# Changing a minibinder against bacterial peptide deformylase, side chain by side chain

The binder covers an exposed stretch of β-sheet on bacterial peptide deformylase, along with the loops beside it. The structures here are computer models, and every binding effect is predicted from them rather than measured.

Target sequence: MLQIQTGKSNKILRGKADPVKKIDASVKKLIKEMVKVMLEKNGVGLAAPQVASSTRVIVARMNVGTENEIIVSMINPEIVYFSDEKVECEEGCLSLPDLWGDVVRSKEIIVRFLTEKASPMTLKLSDFNAKIIQHEVDHLDGVLFADKAKNLHKKKETEETQAA

Starting binder, 89 residues: QRRRSRKPIFELESEEYKIYIYPAEGDEDGSQLWIIVEGGRGDAEGKLKIVIQFVKDALSATKNPENKELYREILERLEEALEEVKRRR

Predicted structure:
Amino acid sequence: MLQIQTGKSNKILRGKADPVKKIDASVKKLIKEMVKVMLEKNGVGLAAPQVASSTRVIVARMNVGTENEIIVSMINPEIVYFSDEKVECEEGCLSLPDLWGDVVRSKEIIVRFLTEKASPMTLKLSDFNAKIIQHEVDHLDGVLFADKAKNLHKKKETEETQAA
Amino acid sequence: QRRRSRKPIFELESEEYKIYIYPAEGDEDGSQLWIIVEGGRGDAEGKLKIVIQFVKDALSATKNPENKELYREILERLEEALEEVKRRR
């Protein structure tokens, strides 16, 4: 199982991840392992830098908490629209253990990405789904939620922990 | 300059898709949706599976009987498309 990178100053977490140029077996294996780690750690999302891969790949649980949850893997994701309407929610991150804070995010986004089969896809997402993707895409640019949060504080992880 | 409700509340198409759907905006008990997808080559099956799950989620969430009926009809058409794609492989 891949190891989670931690720390606000971790060089891999703070770097800018590189686009995937060829979706090959290694990229597909990375995605499979990322999904595994995300689920083992009770995360709702994960970005490749968090597992020491400086590539623009994220995985996320969409529709969390419903029976219609689905895991979506996004290669070279790009948010092409951020709504003016914002929402503020508590966030945590698997790479910043026990750290929580309130972050303002766009309520709606449009994200473009490639599927594992190298086919383009565009989704318009709202609320928690949109929040997760914004958090994970930030990781690809070396931005951690703590950079944007207010009321940063420590608390121990619980079953209610839904970090990325 | 667009207003609230956009148009679709479905579509579909083919030659590797377009789809669409919509309204979420103010939500008013549509209980989400949006989607889009558009063209591109390949992975019709993967794309359809994702869209289907989002529509199922909205179907489970909405309390509006008219939306429930509409979403069921949308799902039927999406699942037929998925089966068609699977047969072509």

Binder residues 35 and 37 form backbone hydrogen bonds with target K124 and T122, and the following loop reaches target T115, K117 and S119. The binder's first helix lays I50 and F54 on a hydrophobic patch made of target M62, V72, M121 and L125, then meets a polar loop around target N68.

Every change is made in the binder. Each mutant is built on and compared with the incumbent, meaning the best design so far.

## 1. I36->L

I36 packs against target I110, T122 and K124. The I36->L substitution is predicted to be about neutral for affinity, so the incumbent stays. Leucine keeps I110 and T122 but lets go of K124, suggesting that a similarly sized hydrophobic group can do the job.

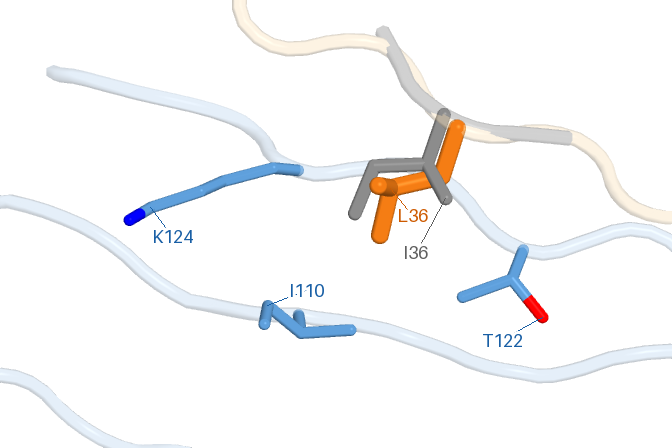
I36->L beside target I110, T122 and K124, with the old side chain gray, the new one orange and target residues blue. In every panel, a dashed line is a polar contact in that particular model; a bond that most other predictions lack is treated as absent in the text.

## 2. W34->K

W34 rests on target E108 and K124 and hydrogen-bonds to target S126. W34->K leaves an equally good binder in the prediction and is not kept. Lysine holds only the K124 contact, and the hydrogen bonds from binder Q32 to target D127 and binder S60 to target N68 also disappear. Apparently neither those bonds nor the large ring is essential.

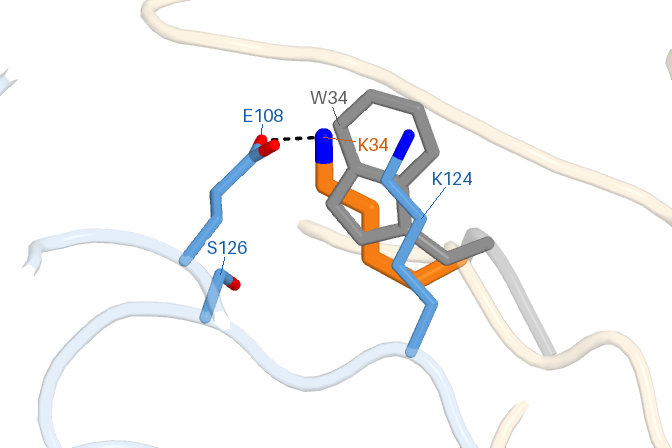
W34->K with target E108, K124 and S126.

## 3. G39->L + Q53->W

G39 grazes target P120, while Q53, on the helix, packs against target I70. The predicted binding call is weakened relative to the incumbent. The mutant has no reliable docked arrangement to inspect. Leucine may restrict a loop that needs glycine's flexibility, or tryptophan may crowd the target's polar loop.

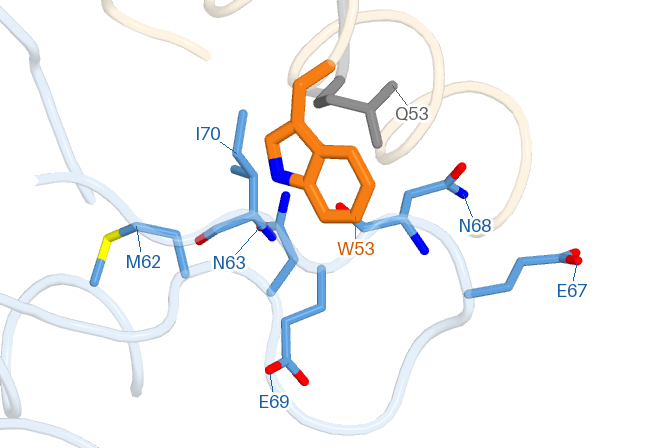
Q53->W overlaid on the incumbent's pose, near target M62, N63 and E67 through I70.

## 4. R4->H + Q53->K

R4 has no lasting contact with the target, and Q53 lies against target I70. After both changes, the binder is predicted to bind tighter, and this mutant becomes the incumbent.

H4 makes no lasting contact either. K53 packs on target N68 as well as I70, although binder S60 loses its hydrogen bond to N68. Lysine's long chain plausibly covers more surface while bringing positive charge near target E67 and E69. That makes it the likelier contributor, but the two changes are not tested separately.

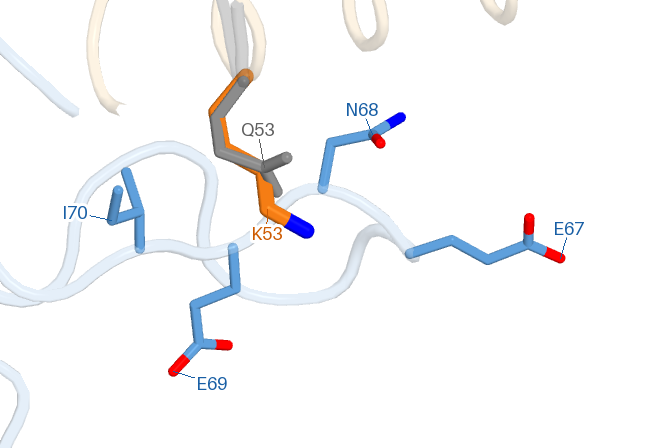
Q53->K with target E67, N68, E69 and I70.

## 5. K47->R + K53->R

K47 hydrogen-bonds to target S119 and the P120 backbone, and packs on S119 and M121. K53 sits against target N68 and I70. The binder with both arginines is a weaker predicted hit than the incumbent.

R53 keeps its packing and adds a hydrogen bond to the target's E69 backbone. R47, however, loses S119, and binder V37 comes off target M121. The broader arginine head may fit poorly at position 47, even though the charge is unchanged.

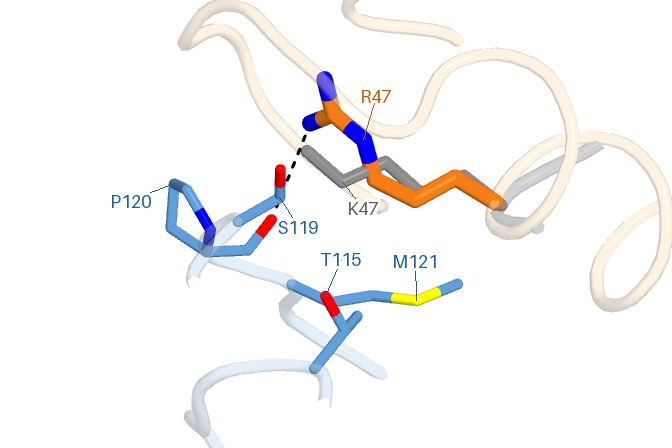
K47->R with target T115, S119, P120 and M121.

## 6. D43->L

D43 hydrogen-bonds to target T115 and packs against target K117. With D43->L applied, predicted binding is sharply reduced, and the model finds no convincing placement for the binder. Leucine is similar in shape to aspartate but cannot accept a hydrogen bond or complement the nearby lysine's charge, so polar chemistry probably matters here.

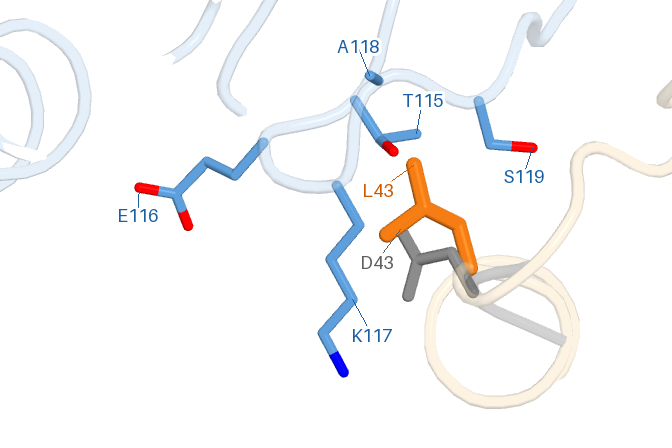
D43->L overlaid on the incumbent's pose, beside target T115 through S119.

## 7. Q32->R + K49->L

In the incumbent, Q32 only brushes target S126 and D127, and K49 only brushes target I70. The paired substitution greatly reduces predicted affinity. No dependable pose emerges, and such slight original contacts do not explain a loss this large.

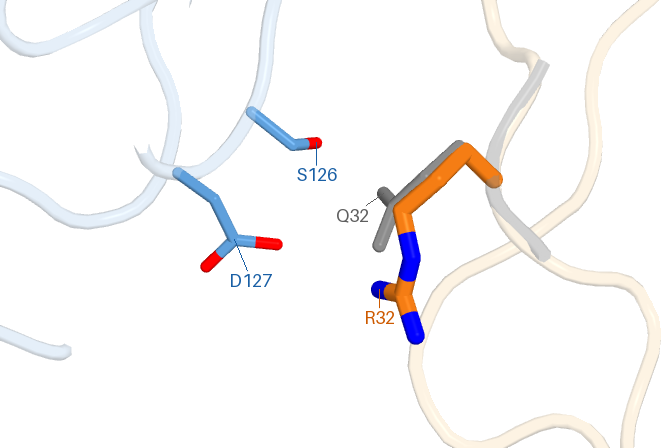
Q32->R overlaid on the incumbent's pose, near target S126 and D127.

## 8. E38->M

E38 both packs on and hydrogen-bonds to target T122. E38->M leaves a binder of about the same predicted strength, and the incumbent stands. Methionine hardly reaches T122, so the glutamate's bond seems dispensable, as exposed hydrogen bonds that compete with water often are.

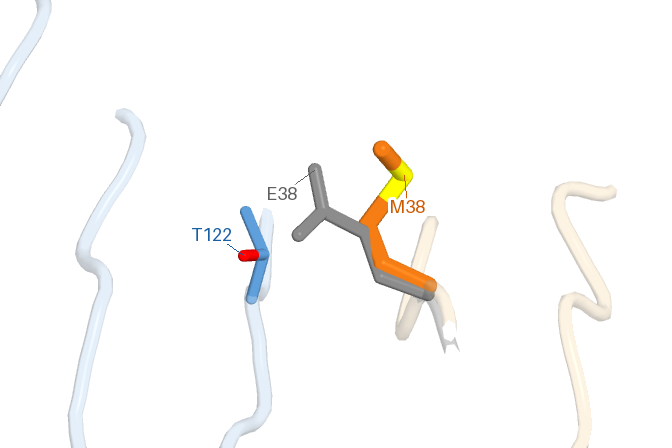
E38->M beside target T122.

## 9. V37->H + D43->Q

V37 packs on target M121 and pairs its backbone with target T122. D43 engages target T115 and K117. The computed binding call is much weaker than for the incumbent.

The binder docks differently, with H37 just skimming target K124 and Q43 making no consistent contact. A polar ring may suit the M121 surface badly, and glutamine lacks aspartate's charge and compact reach. Either could be responsible.

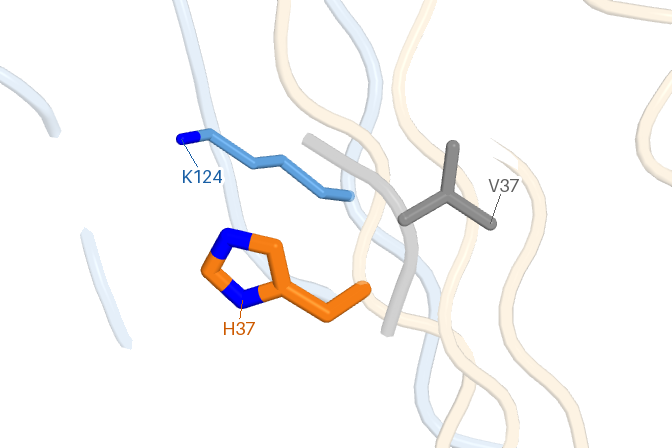
V37->H near target K124, with the earlier binder overlaid on the mutant's pose.

## 10. I36->V + V37->I

I36 spans target I110, T122 and K124, while V37 touches target M121 and pairs with the T122 backbone. After these changes, the binder is expected to bind more loosely.

I37 keeps its contacts and adds target L123, but V36 reaches only T122. Binder W34 also loses target E108, and binder K47 loses its S119 packing and P120 backbone bond. Valine may be too short at 36, where leucine is tolerated, or the larger residue at 37 may nudge its neighbors out of place.

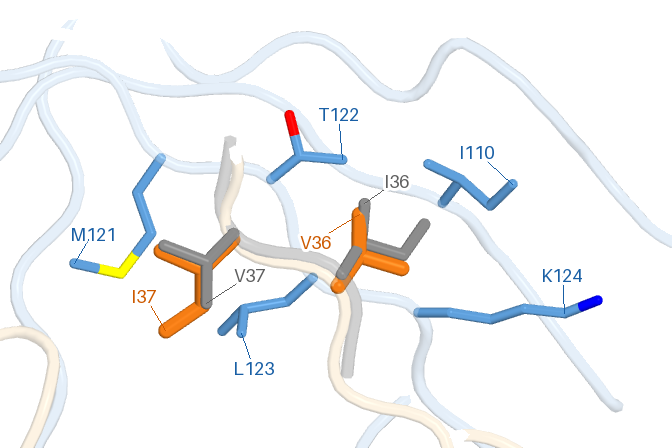
I36->V + V37->I with target I110 and M121 through K124.

## 11. R41->N + K47->Y

The backbone of R41 and the side chain of K47 both hydrogen-bond to target S119, and K47 also contacts target P120 and M121. The binder with this pair is a weaker hit than the incumbent, by prediction.

Y47 packs along all of those residues and keeps the P120 backbone bond, but neither new residue hydrogen-bonds to S119. Binder G42 loses its S119 bond too, D43 loses its bond to target T115, and I36 leaves target I110. The added aromatic packing seems a poor trade for this polar network.

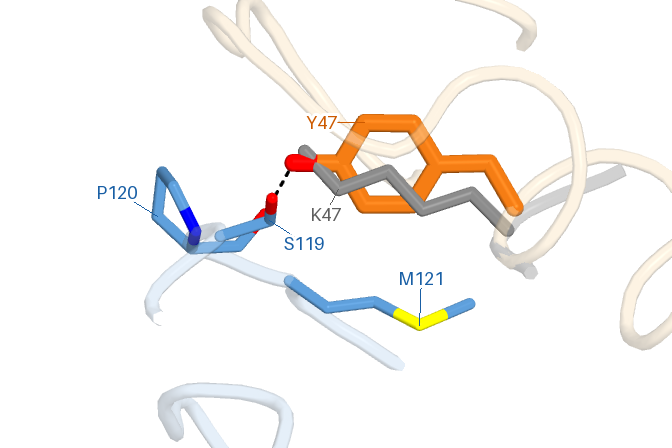
K47->Y with target S119, P120 and M121.

## 12. L33->Y

L33 makes only glancing contact with target K124. With L33->Y applied, modelled binding is greatly reduced.

Tyrosine touches the target no more than leucine does, yet the pose shifts. Binder F54 gains target L123, while W34 loses target E108 and S126, and I35 loses its backbone bond to K124. The bulkier ring may disturb the binder's own packing and so displace the segment that pairs with the target.

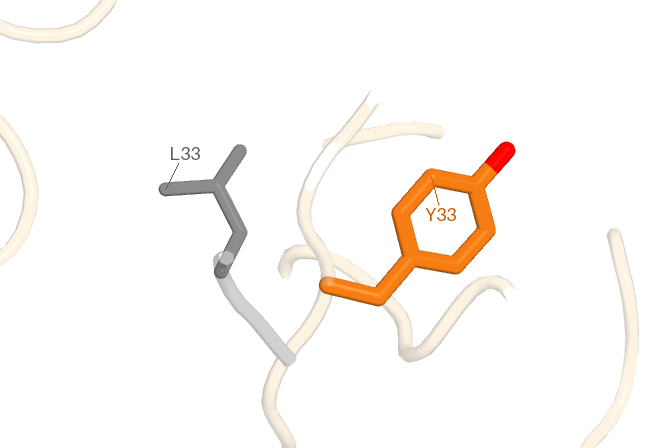
L33->Y with the two binders overlaid and no target residue near enough to draw.

## 13. R41->V

R41 contacts target S119 through a backbone hydrogen bond. The R41->V substitution cuts predicted affinity severely and leaves no trustworthy pose. Valine has the same backbone atoms, so the contact alone does not explain this. Perhaps the loop needs a conformation that valine disfavors, which would also fit the loss of that bond in the mutant carrying N41.

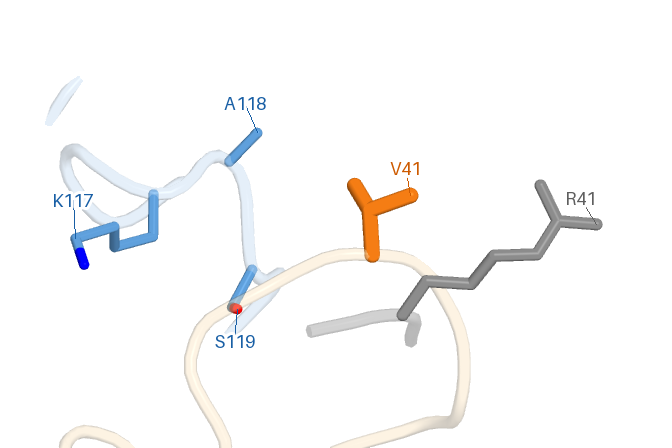
R41->V with target K117, A118 and S119.

## 14. I36->Q + K53->N

I36 covers target I110, T122 and K124, and K53 covers target N68 and I70. Together the changes leave a far weaker predicted binder, with no well-defined docking. Glutamine puts a polar group on a hydrophobic contact, and asparagine removes lysine's length and charge. Both are plausible costs, and their shares are unknown.

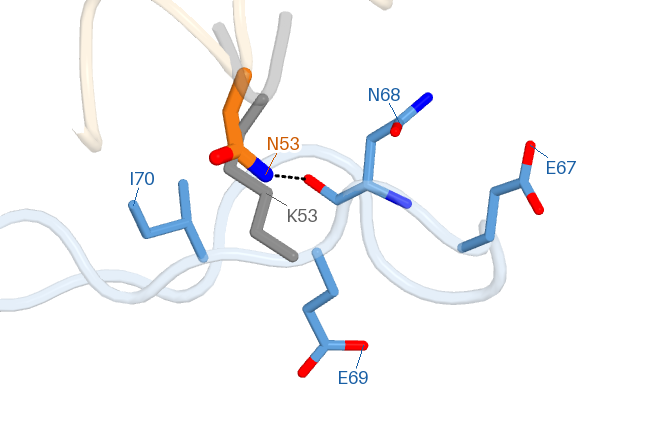
K53->N with target E67, N68, E69 and I70.

## 15. D57->N

D57 packs against target N63, T66 and N68 and hydrogen-bonds to T66. The predicted binding call is improved, so this mutant takes over as the incumbent.

N57 preserves those contacts and adds a hydrogen bond to target N63, while binder K47 gives up its packing on target S119. An amide can donate as well as accept hydrogen bonds, and it removes a negative charge near target E67 and E69. Both features probably suit this loop.

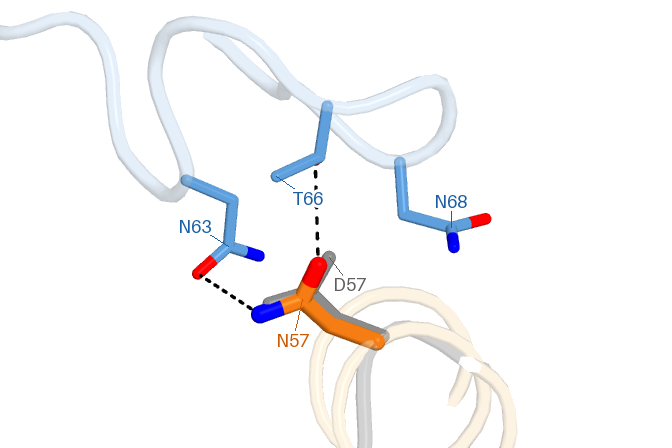
D57->N with target N63, T66 and N68.

## 16. D43->I

D43 still hydrogen-bonds to target T115 and lies against target K117. After D43->I, the binder is expected to bind much more loosely. Isoleucine keeps the K117 packing but cannot bond to T115, and binder G42 loses its backbone bond to target S119. As with leucine, hydrophobic contact appears unable to replace the carboxylate.

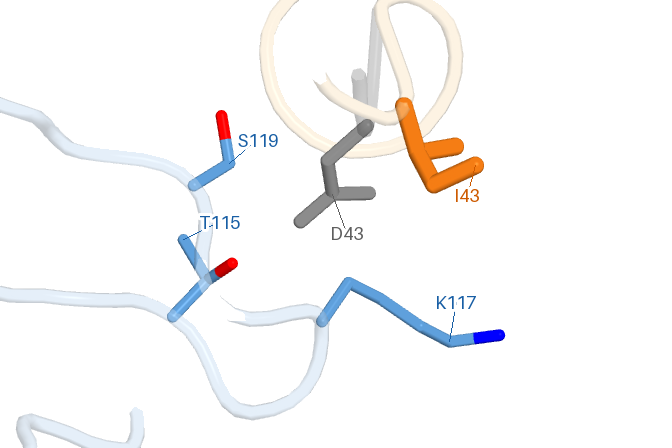
D43->I with target T115, K117 and S119.

## 17. I50->K

I50 sits on target V72 and M121. The binder with I50->K is a far weaker predicted hit than the incumbent. Lysine touches the same residues, but the pose moves and binder K56 loses its backbone bond to target N68. The likely cost is placing a charge on a hydrophobic patch, where it sheds water without gaining a partner.

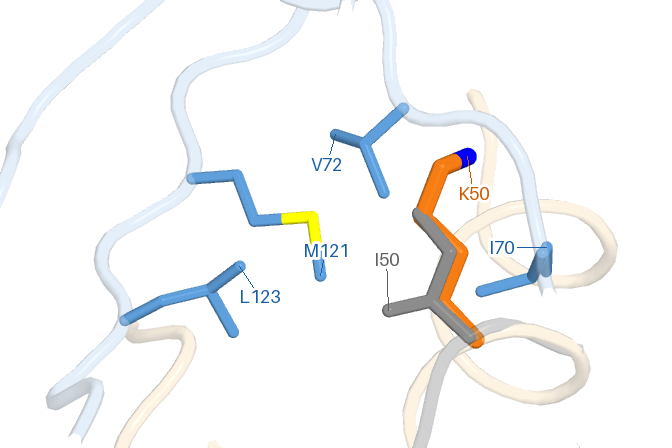
I50->K with target I70, V72, M121 and L123.

## 18. W34->N + I35->A

W34 packs on target E108 and K124 and hydrogen-bonds to target S126, while I35 pairs with the K124 backbone. With both changes applied, predicted binding is enhanced, and the mutant becomes the incumbent.

N34 packs on target K124 and L125 and bonds to both the side chain and backbone of S126. A35 keeps the backbone pairing. Binder Y22 now reaches K124, and binder E25 packs and forms a backbone hydrogen bond with E108. In exchange, binder V37 and E38 lose their packing on target M121 and T122, and G42 loses its S119 bond.

The smaller side chains may let neighboring parts of the binder approach. Since lysine at 34 is neutral, removing tryptophan is probably not enough, but asparagine's contribution cannot be separated from alanine's.

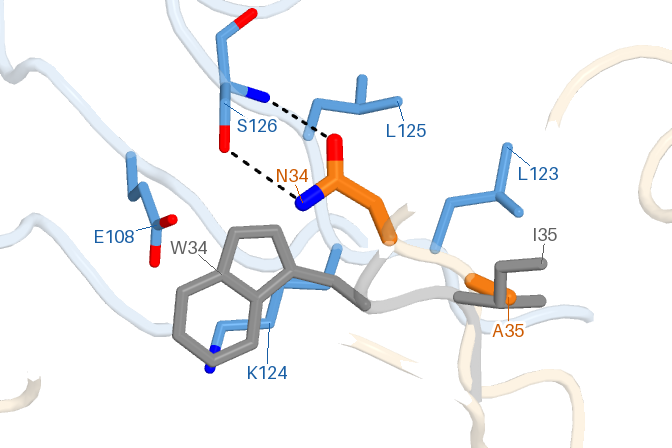
W34->N + I35->A with target E108 and L123 through S126.

## What this target wants from a binder

The best design carries R4->H + W34->N + I35->A + Q53->K + D57->N. Its modelled interface is confident, and its predicted binding is far better than the starting binder's.

Final binder: QRRHSRKPIFELESEEYKIYIYPAEGDEDGSQLNAIVEGGRGDAEGKLKIVIKFVKNALSATKNPENKELYREILERLEEALEEVKRRR

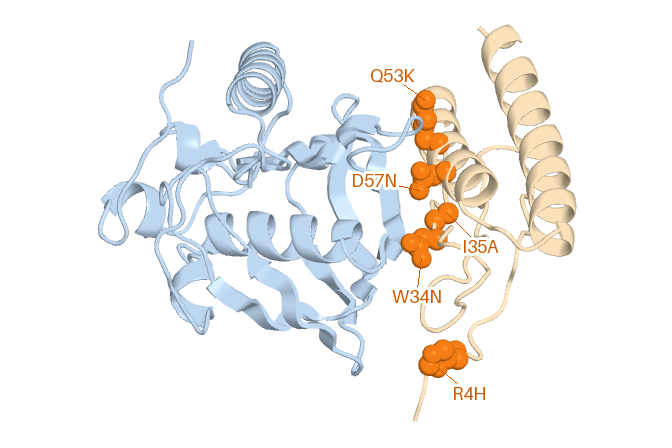
The final complex, with the target pale blue, the binder pale orange and side chains that differ from the start as orange spheres.

The predictions favor backbone pairing from binder positions 35 and 37 to target K124 and T122, with isoleucine or leucine at 36 over target I110. Asparagine at 34, bonded to target S126, does well alongside alanine at 35. In the following loop, they favor keeping R41 and K47 at target S119, and especially aspartate at 43 for target T115 and K117.

On the helix, they favor a hydrophobic residue at 50 over target V72 and M121. F54 covers target M62 and L125, though it is never varied. Facing the target's polar, acidic loop, the preferred residues are a neutral amide at 57 and, less certainly, lysine at 53.

They argue against a charge at 50, hydrophobic replacements at 43, valine at 41 and tyrosine at 33, even though the last two positions offer the target little side-chain contact. The final model also leaves binder R6 near target K124 and binder E25 near target E85 and E108, and whether relieving those like charges would help is untested.